# Designing a minibinder against a DUF424 family protein

The target is a DUF424 family protein from a Thermoplasmata archaeon.

Target sequence: MIYVKVHKRQGHICAAACDEELLGETLEEEPYCVTIKNEFFGGELVDDEDKATSALFQRSSSLNLFGERAVALAIEAGCIDPDNVVRIKGVPHAQMFAI

Starting binder: SRRRHNYTPAELKEVMEKNAKELKKILGSEKNYEKVAKVLIEGPDAQAEALEELGEEDEEAEEFFEAMKKILERVAEELEQ

All structures, and all judgments of whether a change helped or harmed binding, were computed rather than measured.

## 1. A61→F, F65→K and M68→I

These changes in the binder's fourth helix were predicted to be strongly deleterious. F61 reached beyond target Q10 to R9 and H12, but K65 only grazed the target's R9, H12 and I99 patch that phenylalanine had covered. I68 kept target I99 and lost F97. Thinner nonpolar coverage may have outweighed the new ring's contacts, though the changes were not tested separately.

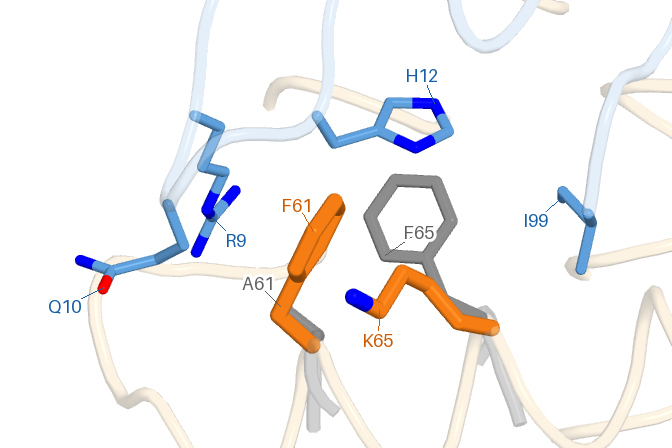
Binder F65→K and A61→F near target R9, Q10, H12 and I99, with old side chains gray, new ones orange and target residues blue. Each close-up shows one of several predicted models, with close polar atoms joined by dashes; the discussion ignores those that don't recur across predictions.

## 2. P9→R, G55→D and E62→D

The modelled interface deteriorated sharply. The new arginine in the first helix hydrogen-bonded to target H93, while both aspartates lay near target Q10. Elsewhere, binder Q47 lost its hydrogen bond to target Q95, and binder L51 left target H7. Those losses suggest that the third helix sat less well.

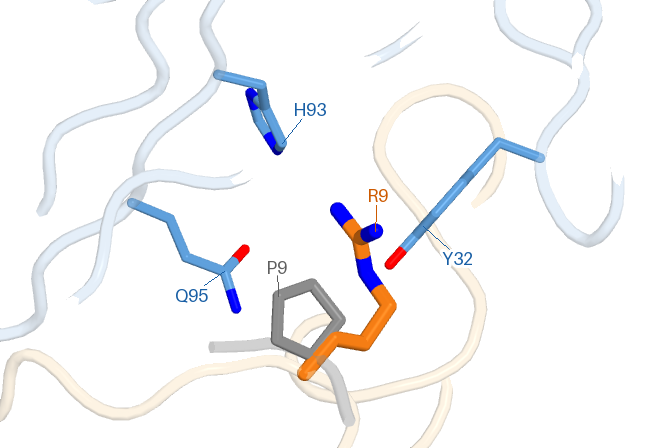
Binder P9→R with target Y32, H93 and Q95.

## 3. R4→L

This change in the binder's short strand gave a poorer predicted binder. Arginine had hydrogen-bonded to the backbone of target Q58 and rested against C79 and M96. Leucine touched target M96 and A98 but cannot donate a side-chain hydrogen bond, so nonpolar contact alone seemed insufficient here.

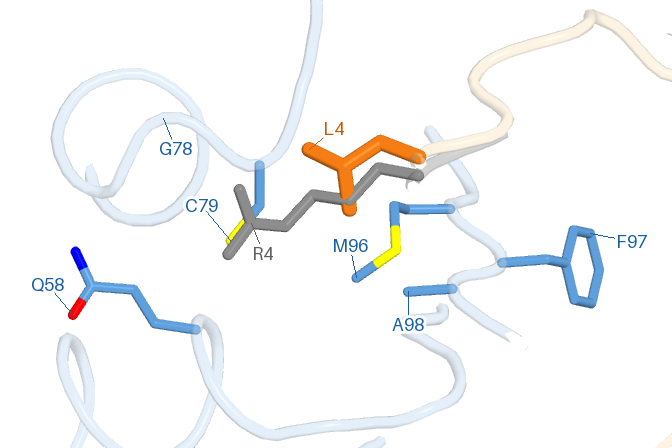
Binder R4→L with target Q58, C79, M96 and A98.

## 4. R4→K and L54→D

The modelled interaction got weaker. Lysine preserved the charge and the contact with target M96, but bonded to the backbone of target G78 instead of Q58 and lost C79. Binder position 54 only skimmed target R9 with either residue. Arginine's reach may matter more than charge alone, although D54 could share the blame.

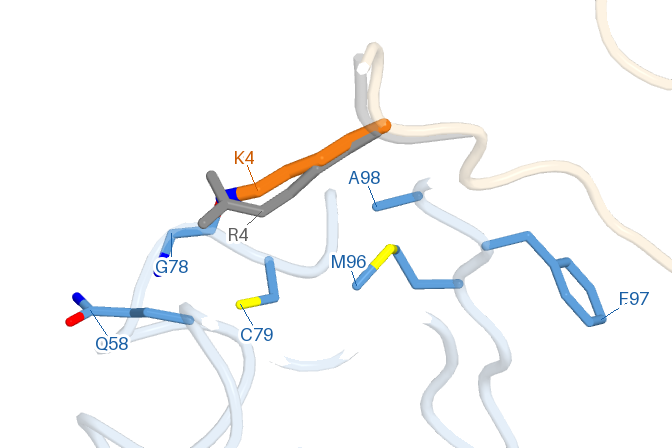
Binder R4→K with target Q58, G78, C79 and M96.

## 5. V39→F and Q47→L

The pair was predicted to be highly damaging. F39, in the second helix, made fuller contact with target F97. L47, in the third, stayed against target F40 and N64 but gave up glutamine's hydrogen bonds to N64 and Q95. Leaving those target amides without their partner was a plausible cost.

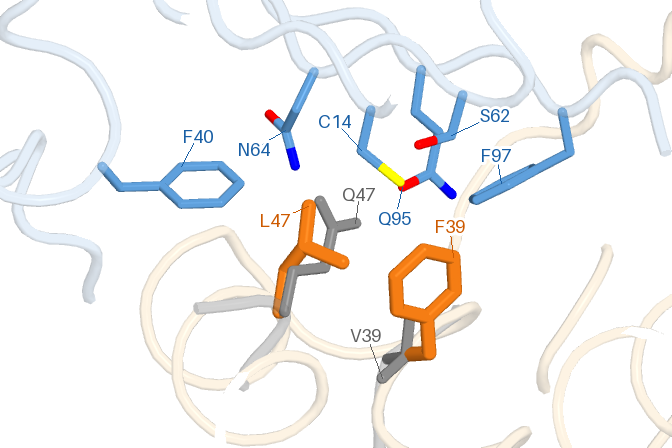
Binder Q47→L and V39→F with target F40, N64, Q95 and F97.

## 6. A48→L, D58→A and L72→I

Together, these were predicted to be deleterious. L48 added target E39 to alanine's contact with F40, and I72 touched target I99 as well as F97. However, A58 lost aspartate's hydrogen bond to target Q10, binder L51 left target F40, and binder F65 left target I99. No single change could be held responsible.

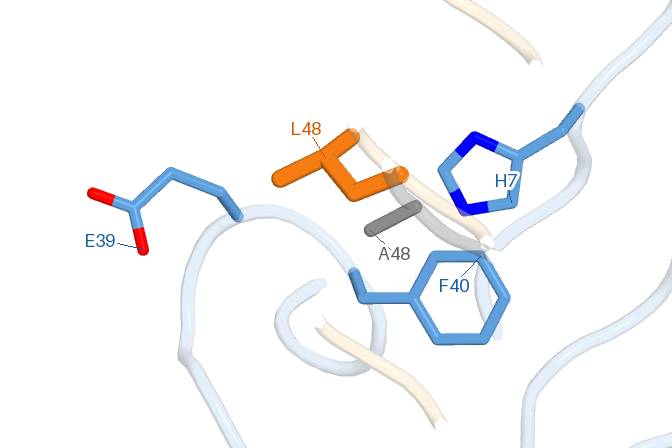
Binder A48→L with target H7, E39 and F40.

## 7. A48→L, E57→D and D58→E

The modelled interface improved, and this became the working design. L48 lay against target F40, plausibly covering more of the ring than alanine had. E58 touched target Q10 without the former hydrogen bond, and binder position 57 made no lasting contact before or after. The contacts did not reveal the source of the gain, but L48's presence here suggests that its companions caused the setback in trial 6.

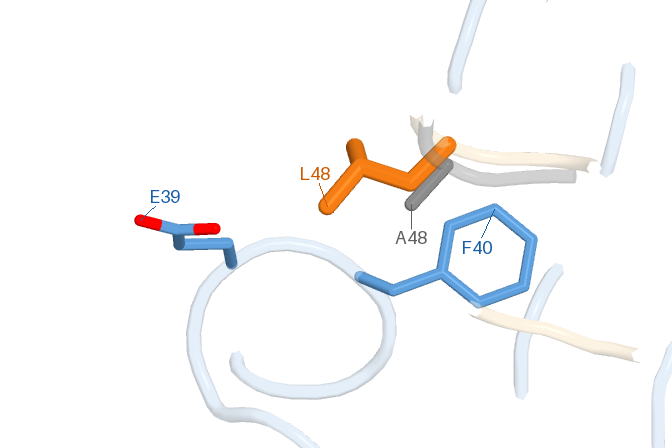
Binder A48→L with target E39 and F40.

## 8. R2→A, R3→Y and N6→S

The result was a much poorer predicted binder. Near the binder's N-terminus, A2 surrendered arginine's hydrogen bond to target S61 and most of its contact with A98 and I99. Y3 remained as peripheral as R3. In the loop after the strand, S6 kept hydrogen bonds to target D81 and N84 but lost the Q95 backbone and M96. Both shortened side chains probably loosened this segment's hold.

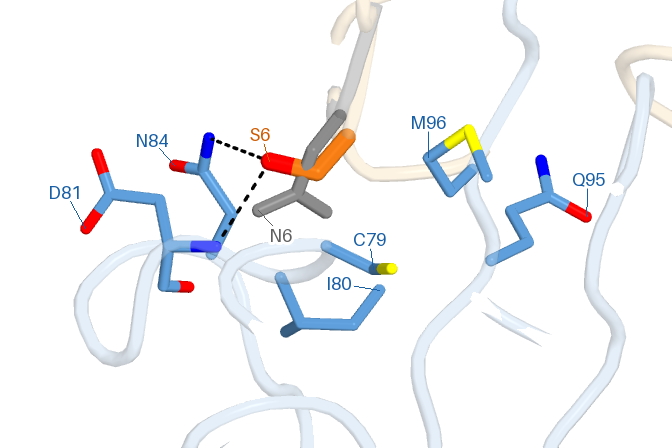
Binder N6→S with target I80, D81, N84, Q95 and M96.

## 9. R4→V, N6→T and L40→F

The modelled interaction became far weaker. V4 retained only target M96, losing C79 and the Q58 hydrogen bond. T6 bonded to target N84 in place of the D81 and Q95 backbones. Binder F40 still touched target F97, but its backbone no longer bonded to Q95. Removing R4 had been unfavorable in trial 3, making V4 a likely contributor.

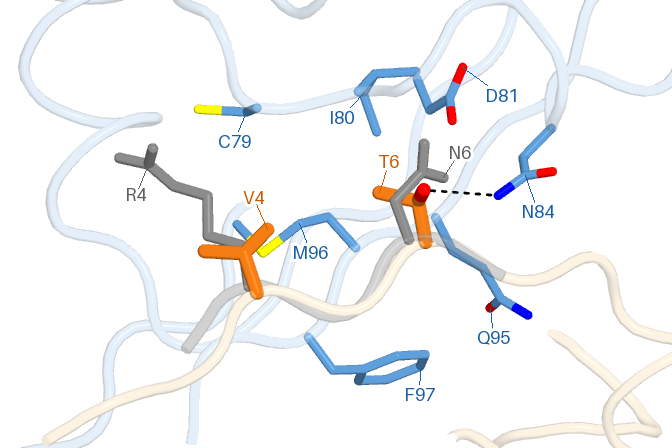
Binder N6→T and R4→V with target C79, D81, N84, Q95 and M96.

## 10. L72→M

This change in the fourth helix was predicted to be neutral, and the working design kept leucine. Methionine maintained contact with target F97 and also reached I99. Either nonpolar side chain apparently suited this spot, and the extra contact brought no evident benefit.

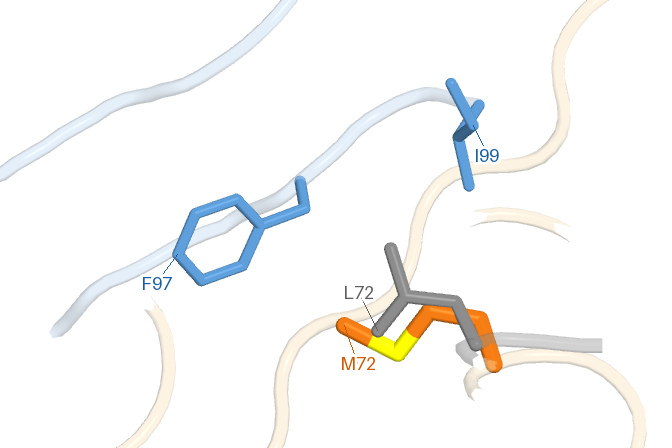
Binder L72→M with target F97 and I99.

## 11. R3→E, E58→D and F65→L

These changes were predicted to be damaging. E3 stayed at the margin of the interface, and D58 restored a hydrogen bond to target Q10. L65, however, scarcely reached target H12 and I99, which phenylalanine had covered. Together with trial 1, this suggested a need for a large ring at binder position 65, though neither trial isolated it.

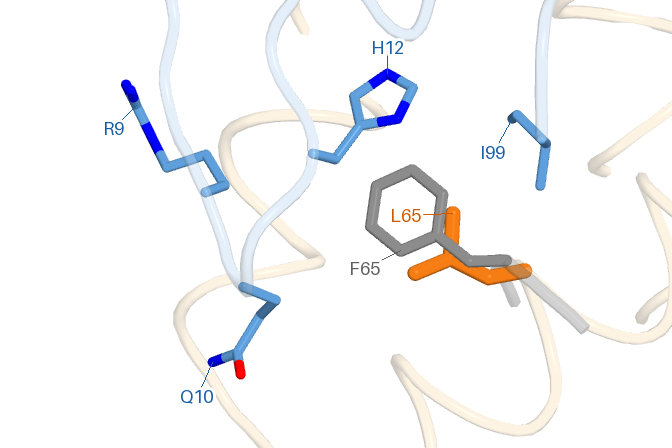
Binder F65→L with target R9, Q10, H12 and I99.

## 12. E52→P

The modelled interface deteriorated greatly. The change removed a negative charge near target E39, which might have been helpful, but put into the third helix a residue that cannot donate a backbone hydrogen bond. Proline only brushed target R9. Binder Q47 lost its bond to target Q95 and binder L51 lost target H7, consistent with a distorted helix.

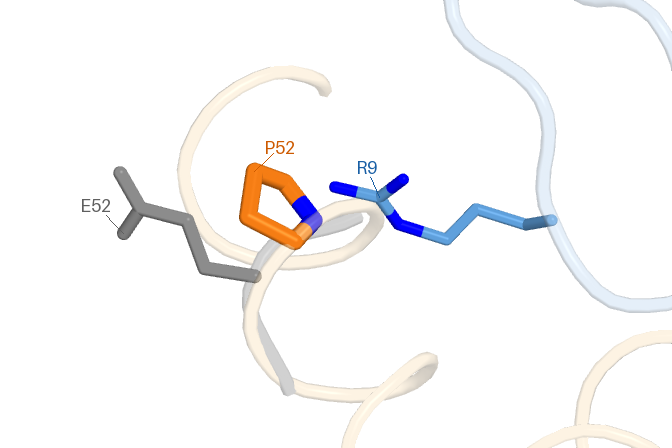
Binder E52→P with target R9.

## 13. H5→Y

This single change was predicted to be beneficial and was carried forward. Tyrosine kept the strand's backbone pairing with target F97, while side-chain contact moved from F97 to I99. Binder R3 gained a backbone hydrogen bond with target I99, binder R4 bonded to the target's G78 backbone, and binder V39 met target F97. The larger ring may have settled the strand against the target's C-terminal strand.

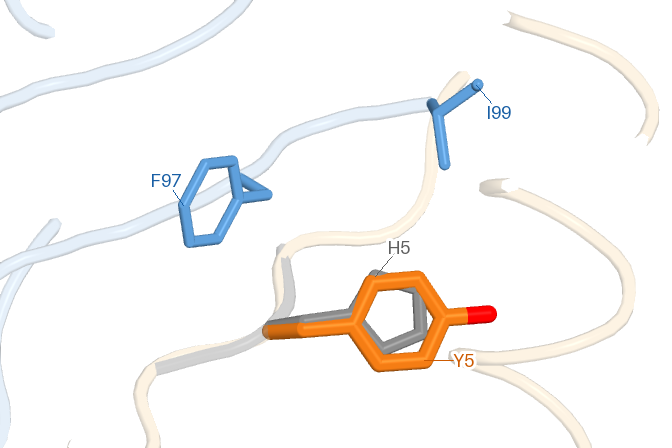
Binder H5→Y with target F97 and I99.

## 14. N32→M

The change was predicted to be tolerated, without advantage, and was not kept. Neither residue at this second-helix position made persistent contact with the target, which probably explains the indifference. Binder V39 lost its contact with target F97 at no apparent cost.

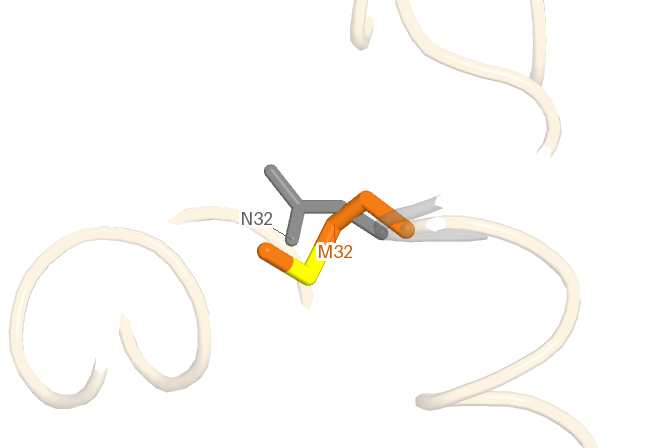
Binder N32→M, with no target residue close enough to show.

## 15. L40→F, L51→Y and K69→N

This combination gave a far poorer predicted binder. Binder F40 preserved leucine's contacts. Y51 kept target C14 and hydrogen-bonded to S62, but abandoned the H7, R9 and F40 contacts that leucine had made. The shorter N69 hardly reached target I99, and binder Q47 lost its bond to target Q95. Tyrosine may have been too bulky for leucine's niche, though it was not tested alone.

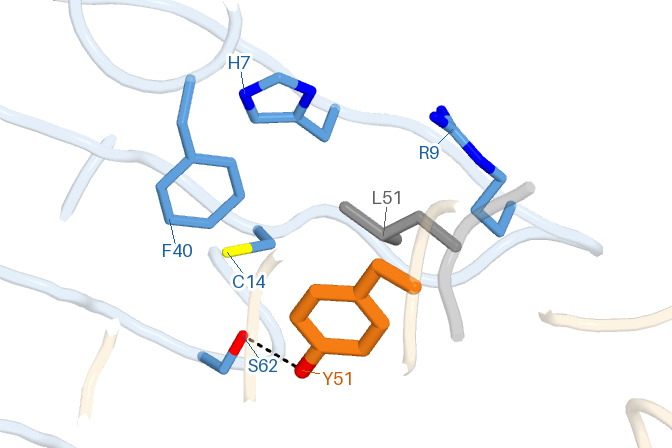
Binder L51→Y with target H7, R9, C14, F40 and S62.

## 16. Q47→L, E56→K and M68→Q

The modelled interaction weakened severely. L47 touched target C14 and F40 but again forfeited the hydrogen bonds to N64 and Q95. The polar Q68 withdrew from target F97 and I99, while K56, like glutamate, only grazed target Q10. Both the lost hydrogen bonds and the reduced nonpolar cover probably contributed.

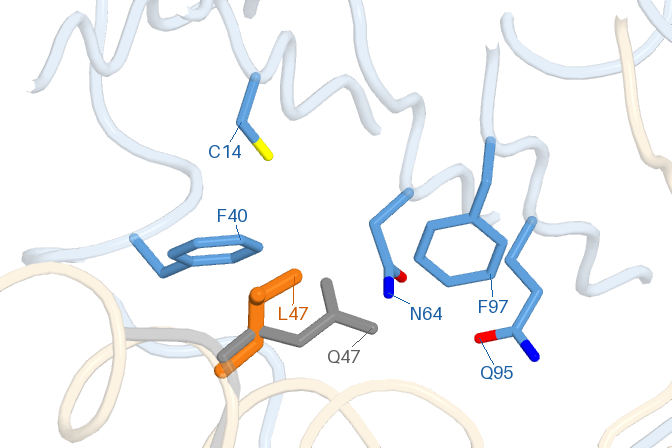
Binder Q47→L with target C14, F40, N64 and Q95.

## 17. N6→T and E11→Q

The pair was predicted to be advantageous and entered the working design. T6 exchanged hydrogen bonds to the target's D81 and Q95 backbones for a side-chain bond to N84, kept its own backbone bond to N84, and nestled against I80 and M96. Threonine's hydroxyl and methyl groups plausibly suited this mixed surface, which would place the fault in trial 9 with the other changes. Q11 remained marginal to target N84, but removing its charge could also have helped.

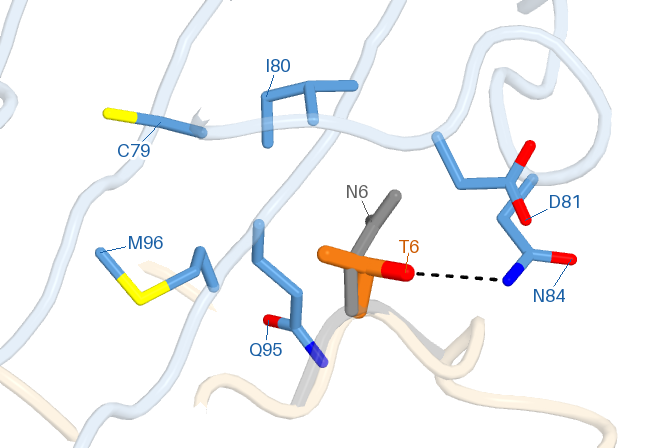
Binder N6→T with target I80, D81, N84, Q95 and M96.

## 18. T6→F

Phenylalanine was predicted to be deleterious. It spread over target C79, I80, D81, N84 and M96 but lost threonine's hydrogen bonds to N84. Farther away, binder P44 lost target F66. Broader contact apparently could not replace a compact, hydrogen-bonded fit.

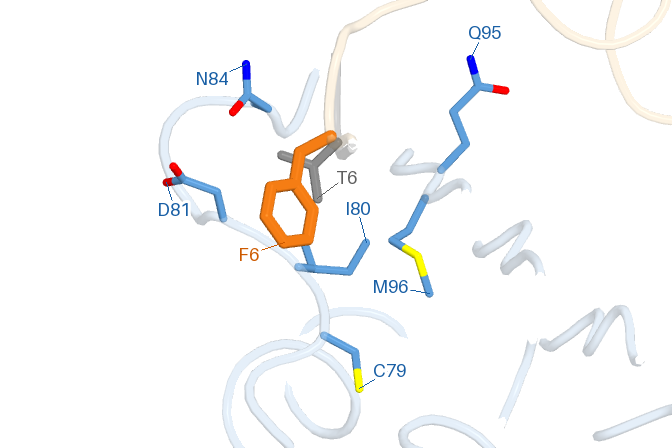
Binder T6→F with target C79, I80, D81, N84 and M96.

## 19. L12→K and L48→I

The modelled interface deteriorated substantially. I48 touched target E39 and F40, as leucine had. K12, from the first helix, gained a hydrogen bond to target Q95, but binder Q47 and the binder's L40 backbone both lost theirs to that residue. Lysine may have displaced these partners, although isoleucine's lower helix preference could also have mattered.

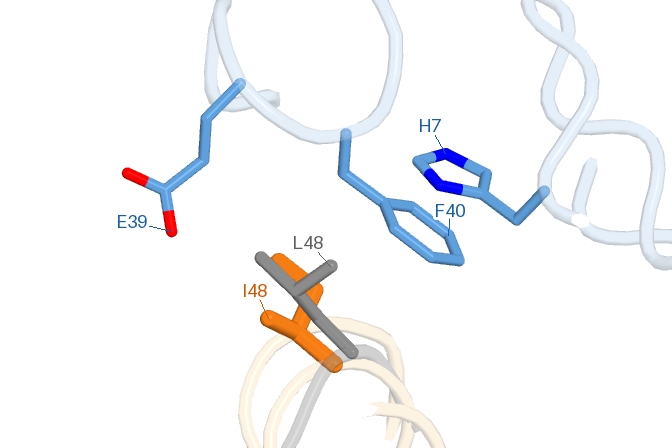
Binder L48→I with target H7, E39 and F40.

## The final design and what the predictions favor

The best design came from trial 17 and carried H5→Y, N6→T, E11→Q, A48→L, E57→D and D58→E. It was a far better predicted binder than the start, with a confidently modelled interface.

Final binder: SRRRYTYTPAQLKEVMEKNAKELKKILGSEKNYEKVAKVLIEGPDAQLEALEELGEDEEEAEEFFEAMKKILERVAEELEQ

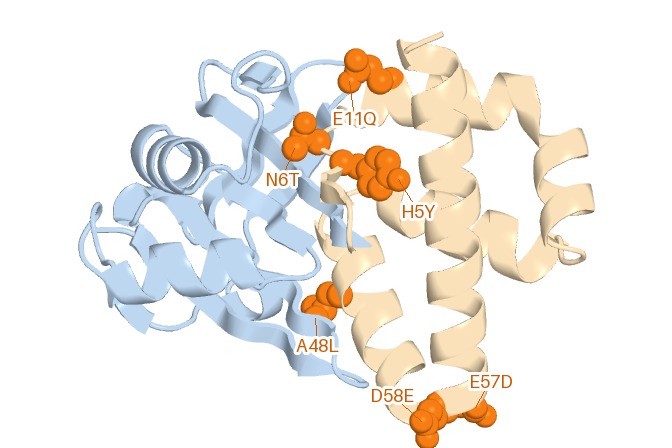
The final complex, with the target pale blue, the binder pale orange and side chains that differ from the start shown as orange spheres.

The predictions favor a short binder strand paired with the target's backbone at F97 and I99. On the binder, position 4 did best with arginine reaching the target's Q58 and G78 backbones, position 5 with tyrosine against target I99, and position 6 with a small, polar threonine bonded to target N84. The preferences at 4 and 5 rest on single changes, as does threonine's advantage over phenylalanine.

In the third helix, the models favor glutamine at 47, bridging target N64 and Q95; every trial that lost its Q95 bond fared far worse. Around it, binder L48 covered target F40 and binder L51 fitted against target H7, R9 and C14. Binder P44, among target V34, F40, F41 and F66, and binder D45, salt-bridged to target K37, were never varied.

Along the target's H12, F97 and I99 surface, the predictions favor large nonpolar side chains: binder F65, M68 and leucine or methionine at 72. The evidence for 65 and 68 came only from combined changes.

The predictions argue against proline at binder position 52, rival partners for target Q95, and trading the hydrogen bonds at binder positions 4, 6 and 47 for nonpolar bulk.